The binder covers a mostly helical surface of a DUF2299 domain-containing protein from Thermococcus, where tyrosines and aliphatic side chains lie among acidic residues and lysines. It is a 124-residue nanobody (VHH). All structures and binding effects described here are computed, and none has been measured.

Target sequence: MAGTHETIEVIKGIIHILEQAKMPSGIHIENSRDVTVEGNILINCGIEVKNSEKVEVFANRVDDKTRGEVIELLYDLIALLKYQPRDRSKIKEVLSKIKQIAEPVYYALISVSTLKDIMGL

Starting nanobody: QVKLEESGGGLVQAGGSLRLSCAASERSSIIILMAWFRQAPGAEREFVAVIGYSGRITYYADSVKGRFTISRDNAKVTVYLQMNNLKREDTAVYFCAVHTVENDSEDPNKFDYWGQGTQVTVSS

Folding the sequences together gives this model.
């Protein structure tokens, strides 16, 4: 199973990033004036404003529940990759759920050839 | 590093039910797979059921499908096996096994840690 270990290490790396990024800046505003930040959904990140004036922040939402759900899905993905015989349809299902709720994480995952091939990409 | 304690085995009449439990005492490692295996006298150990981290992913041996249900409680770090409509052929020592995220073996059948086993005996 060449590449399975490497794929799992990528997934572990993503989990580590998500665990460390409890509230990093998803939007960073510094040395600015007259900035409006509105209607964003921030997953595992926040809004940081430094040395700025007239910054308006409206109707943004931070969703820490989604971060937890993505981490659970990533652990499920590791389990599916370790289990034999490999259930390709279940792997696709988990990847699709990740795409739905954390699209940047999905694109990081499918950069790995094993998962890209499973998804038919 | 992970200690597994099985319980719930015993003697039961055919058609009856038992619920097995297996608690892991180590909580610093993420357990990504929890499984049950069984071994009848004179036979090789065989797979029964496995469950993934979230509980959403389960697989069963054909011989127990529809009769046995695996589940887990991540707060208690415990895996369960509900065994219904038991048959004499289900008589065996039942072992729990776990696969931690730190396990880098490429052997899909090699679980990191195993329990000591609990006897299930199904009588007429």
């Amino acid at each position: 199973m060449a590449g399975t270990h490497e794929t799992i290490e990528v997934i572990k790396g993503i989990i580590h990033i998500l665990e460390q990024a409890k509230m990093p800046s998803g939007i960073h505003i510094e040395n600015s004036r007259d900035v409006t930040v509105e209607g964003n959904i921030l997953i595992n990140c926040g809004i940081e404003v430094k040395n700025s004036e007239k910054v308006e922040v409206f109707a943004n939402r931070v969703d820490d529940k989604t971060r937890g759900e993505v981490i659970e899905l990533l652990y499920d993905l590791i389990a599916l990759l370790k289990y034999q015989p490999r259930d390709r349809s279940k792997i696709k299902e988990v990847l699709s759920k990740i795409k739905q709720i954390a699209e940047p994480v999905y694109y990081a995952l499918i950069s790995v050839s094993t998962l890209k091939d499973i998804m038919g990409l | 590093q992970v200690k597994l304690e099985e319980s719930g085995g015993g003697l039961v009449q055919a058609g009856g039910s038992l619920r097995l439990s297996c608690a892991a005492s180590e909580r610093s490692s993420i357990i990504i797979l929890m499984a049950w295996f069984r071994q009848a006298p004179g036979a090789e150990r065989e797979f029964v059921a496995v469950i993934g981290y979230s509980g959403r992913i389960t697989y069963y041996a054909d011989s127990v499908k529809g009769r046995f249900t695996i589940s887990r409680d991540n707060a208690k770090v415990t895996v369960y096996l509900q065994m219904n409509n038991l048959k004499r052929e289900d008589t065996a020592v039942y072992f729990c096994a776990v696969h931690t995220v730190e396990n880098d073996s490429e052997d899909p059948n090699k679980f990191d840690y195993w329990g000591q086993g609990t006897q299930v005996t199904v009588s007429s």

Numbering is sequential along each chain and follows no antibody scheme. Each step mutates the template, the best design so far, and residues belong to the binder unless marked as the target's.

Step 1. Binding after L33->I + Y59->H is predicted to be weaker. In the template, L33 in CDR1 rests on target A79, while Y59 in CDR2 lies against target Y83 and D87 and hydrogen bonds to the latter. The variant cannot be placed reliably on the target, so its contacts are unknown. The shorter histidine may fail to reach the aspartate, but the altered branching at 33 could also contribute. Neither mutation is kept.

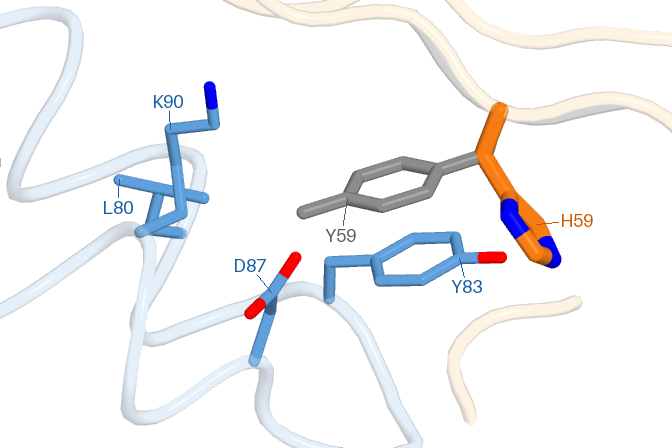
Y59->H laid onto the template's pose near target Y83 and D87, with the old side chain gray, the new one orange and target residues blue. Only one of the repeated predictions is pictured each time, with dashes for its possible hydrogen bonds; the text goes by what most predictions agree on, which may be fewer bonds.

Step 2. Should I30->V be adopted, the target is expected to be held about equally tightly. This CDR1 residue still touches target Y75 as valine, which suggests that isoleucine's extra carbon is dispensable. Elsewhere, R56 gains a salt bridge to target E69 and moves away from the like charge of target K97, while I32 loses target I78. With no net advantage, the template stays.

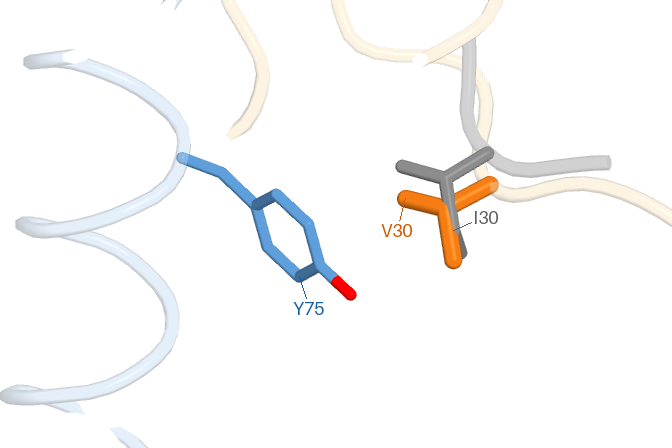
I30->V beside target Y75.

Step 3. Due to I32->D + E102->Y, the modelled interaction is undermined. I32 in CDR1 sits against target I78 and K82, whereas E102 in CDR3 only grazes target K12. No dependable binding geometry emerges for the variant. Burying a carboxylate in place of a hydrophobic side chain is a plausible cost, even near a lysine, though the two mutations are not separated. Both are dropped.

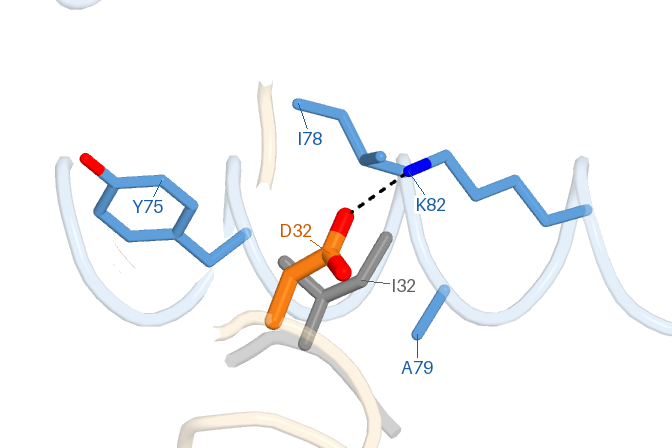
I32->D among target Y75, I78, A79 and K82.

Step 4. The I32->L + R56->T variant is predicted to bind the target about as well. Position 32 trades target I78 and K82 for target Y75. In CDR2, R56 pairs with target D76 but also lies near the positive charge of target K97. Threonine gives up the salt bridge, hydrogen bonds to that lysine, touches target V94 and makes a backbone hydrogen bond with target K90. Other contacts shift too, including loss of the V101 hydrogen bond to target K12. Gains and losses appear to cancel, and the template is unchanged.

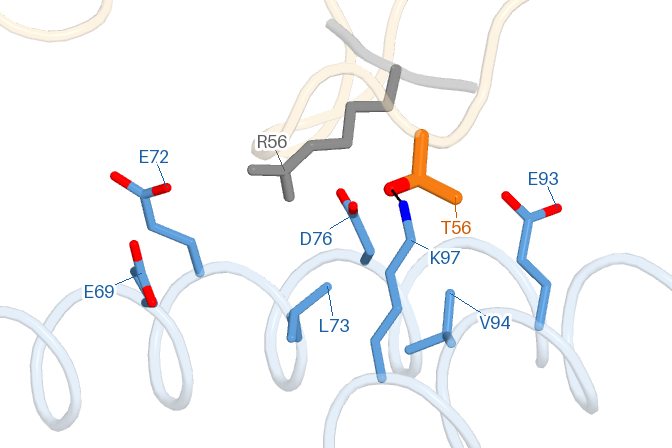
R56->T with target residues including E69, D76, V94 and K97.

Step 5. For the I30->V + S54->A + Y59->F variant, predicted binding deteriorates sharply. S54 in CDR2 hydrogen bonds to target D76 through both backbone and side chain, and Y59 bonds to target D87. Alanine and phenylalanine each remove a hydroxyl, and the variant has no reliable placement. Since I30->V is neutral alone, the missing hydroxyls are the likely cause, in unknown proportions. The set is discarded.

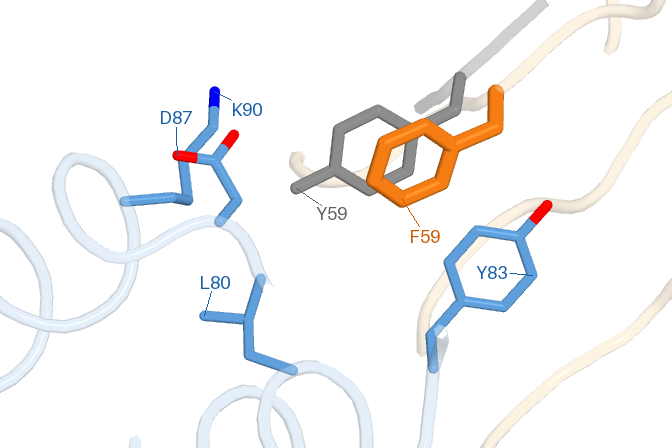
Y59->F near target L80, Y83, D87 and K90.

Step 6. Computed consequence of V50->I + Y59->P: greatly weakened binding. Both original CDR2 residues lean on target Y83, and the new contacts cannot be established. Proline removes the aromatic ring, its hydroxyl and a backbone NH, and may distort the strand. Isoleucine could add crowding at 50. The template stays.

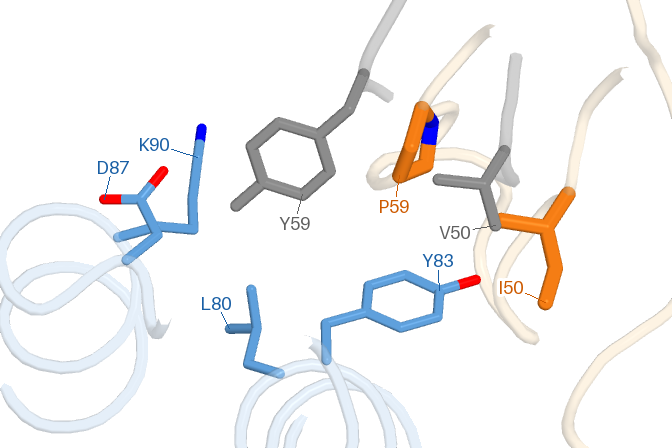
V50->I + Y59->P around target L80, Y83, D87 and K90.

Step 7. Binding after D107->S + P108->L is predicted to be about the same. In CDR3, D107 has no persistent target contact, and serine only brushes target K82. Leucine at 108 meets target Y83 where proline meets target Q84. R56 again finds target E69, while I32 loses target K82. This looks like an even exchange of contacts, and neither mutation is carried forward.

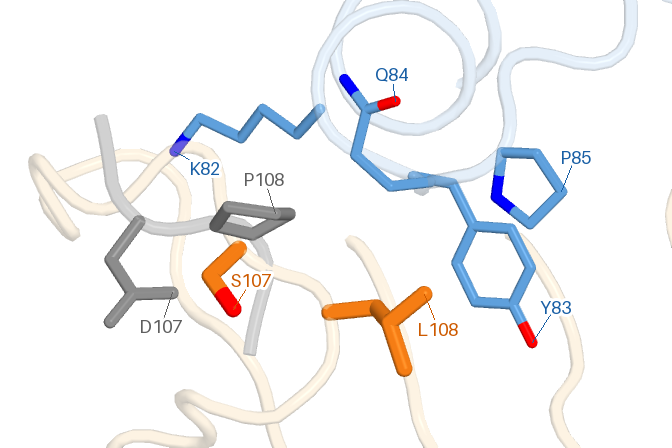
D107->S + P108->L beside target K82, Y83, Q84 and P85.

Step 8. Should Y59->I be adopted, the target is expected to be held far more weakly. This single mutation isolates position 59. Isoleucine is hydrophobic, but it offers neither a flat ring for target Y83 nor a hydroxyl for target D87, and no convincing complex is obtained. Hydrophobicity alone seems insufficient here, and tyrosine is retained.

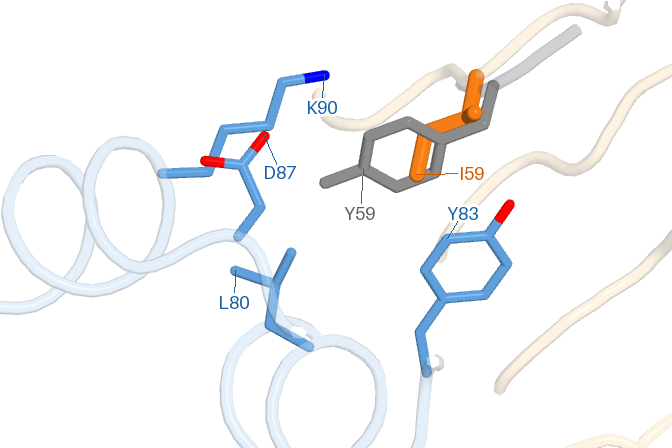
Y59->I near target L80, Y83, D87 and K90.

Step 9. Due to S54->V, the predicted interaction is undermined. Valine touches target E72, but both of serine's hydrogen bonds to target D76 disappear. Loss of even the backbone bond suggests that the branched side chain displaces the loop as well as removing a donor. The new contact apparently cannot compensate, and serine stays.

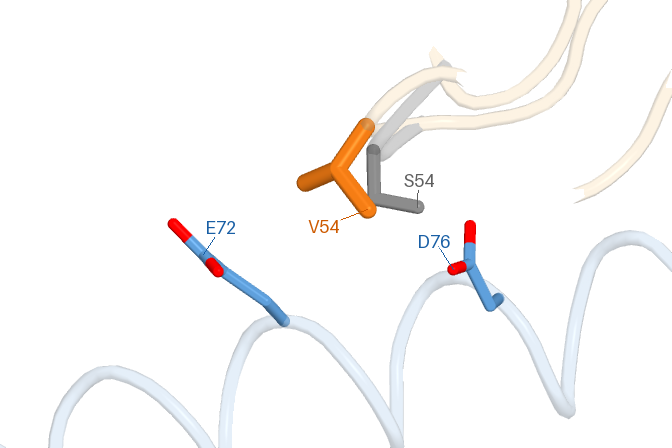
S54->V beside target E72 and D76.

Step 10. The Y53->I + Y59->N + P108->D variant is computed to bind the target worse. Y53 in CDR2 lies against target E72 and Y75, with a backbone hydrogen bond to target D76. The variant removes this ring and that of Y59, and puts a charge where P108 meets target Q84. Its position on the target is uncertain. Lost aromatic surface is a reasonable explanation, but no single mutation can be blamed, and all are dropped.

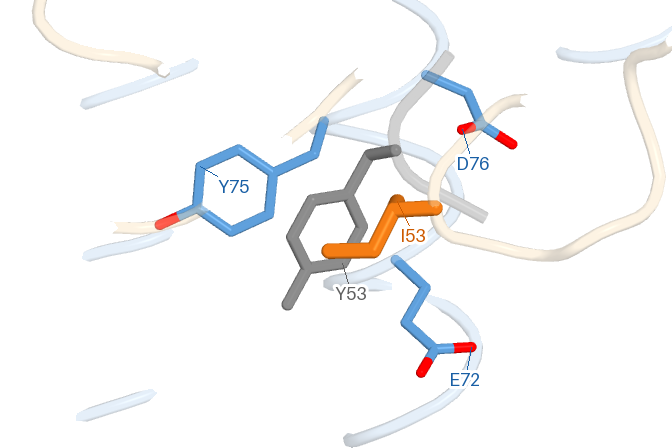
Y53->I beside target E72, Y75 and D76.

Step 11. For the Y59->G variant, binding is predicted to deteriorate. Glycine leaves no side chain to reach target Y83 or D87, and the complex is again poorly defined. This supports the inference that tyrosine's own interactions matter, although the contacts do not explain why glycine costs less than isoleucine. The template stays.

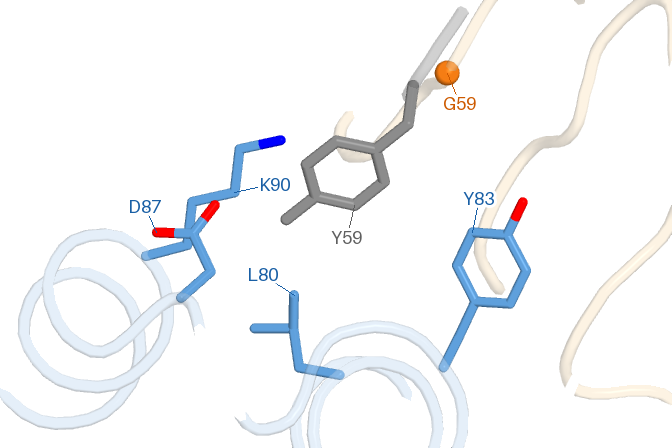
Y59->G near target L80, Y83, D87 and K90.

Step 12. Predicted consequence of I32->N + Y59->K + D104->Y: weakened binding. A polar amide replaces the hydrophobic side chain next to target I78, and flexible lysine replaces the ring next to target Y83. D104 in CDR3 has only a glancing contact with target H5 to lose. Lysine could in principle pair with target D87, but there is no trustworthy geometry to show it. The changes at 32 and 59 are the likelier causes, and nothing is kept.

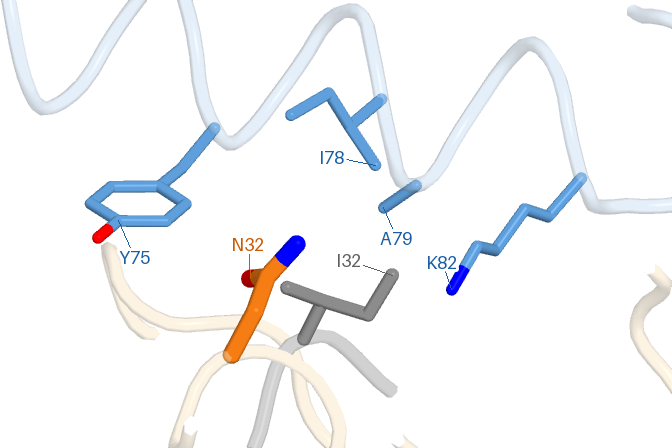
I32->N among target Y75, I78, A79 and K82.

Step 13. Binding after I31->A + N103->S + D107->N is predicted to be stronger. Neither position 31 in CDR1 nor 107 in CDR3 contacts the target consistently, before or after. Position 103 in CDR3 keeps its backbone hydrogen bond to target K82. Elsewhere, R56 gains the salt bridge to target E69 and P108 reaches target K82, while I32 loses target I78. The effect may be indirect, through loop shape or charge, but the contacts do not settle it: the same salt bridge appears in neutral steps. This variant becomes the template.

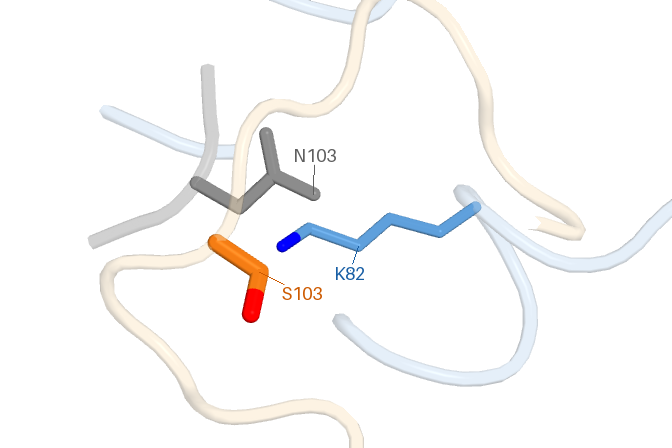
N103->S beside target K82.

Step 14. Should I30->V + S103->N be adopted, the target is expected to be held more tightly than by the new template. V30 keeps the contact with target Y75, and the restored N103 keeps the backbone bond to target K82. L33 gains target Y83, while Y59 loses its packing against target D87. These small shifts do not clearly explain the gain. Both mutations are adopted. Serine at 103 is evidently unnecessary, and since I30->V alone is neutral in the starting design, A31, N107 or both probably contribute to the advantage over it.

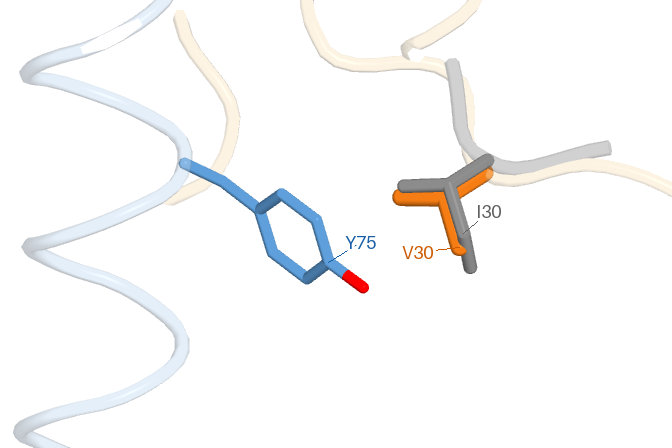
I30->V beside target Y75.

Step 15. Due to P108->G, the modelled interaction is reinforced. Proline in this template rests against target K82 and Y83, whereas glycine forms a backbone-to-backbone hydrogen bond with target K82. Glycine has the amide NH that proline lacks and allows more backbone angles, which may let CDR3 settle closer. N109 and V50 pick up target Y83 as L33 releases it, and Y59 packs against target D87 again. The mutation is kept.

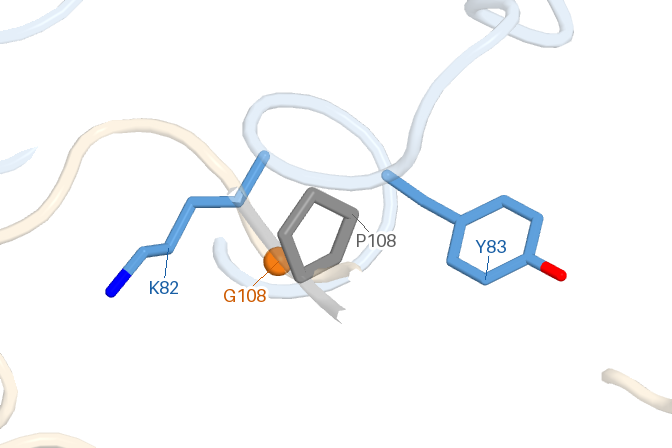
P108->G beside target K82 and Y83.

The best design overall carries I30->V + I31->A + D107->N + P108->G. It is predicted to bind far better than the starting nanobody, and its interface is modelled with confidence.

Final nanobody: QVKLEESGGGLVQAGGSLRLSCAASERSSVAILMAWFRQAPGAEREFVAVIGYSGRITYYADSVKGRFTISRDNAKVTVYLQMNNLKREDTAVYFCAVHTVENDSENGNKFDYWGQGTQVTVSS

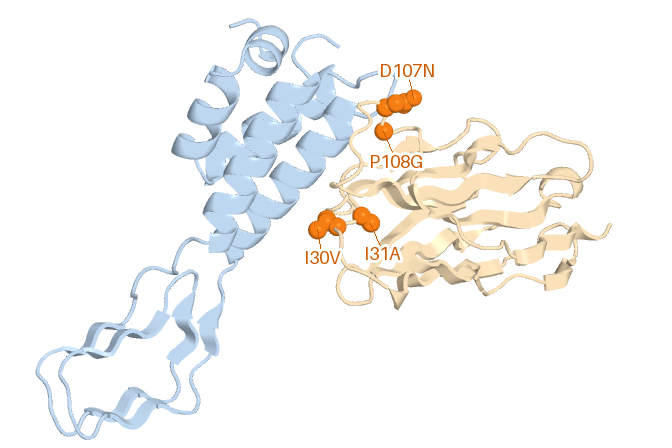
The whole final complex, with the target pale blue, the binder pale orange and side chains that differ from the start as orange spheres.

The predictions favor a binder whose CDR2 meets two target aspartates with hydroxyls: a small serine at 54 for target D76, and a tyrosine at 59 that bonds to target D87 while its ring lies against target Y83. Around them, Y53 covers target E72 and Y75, I57 covers target L80, and aliphatic residues at 30, 32 and 33 cover target Y75, I78 and A79. Valine or isoleucine serves at 30, and leucine at 32 is tolerated together with threonine at 56.

In CDR3, they favor backbone hydrogen bonds to target K82, made in the final design by N103, S105 and G108, with glycine preferred over proline at 108. Alanine at 31 and asparagine at 107 accompany the gain, though their separate effects are unknown. The predictions argue against replacing Y59 or removing the hydroxyl at 54 and, less certainly because those mutations never occur alone, against polar or acidic side chains at 32.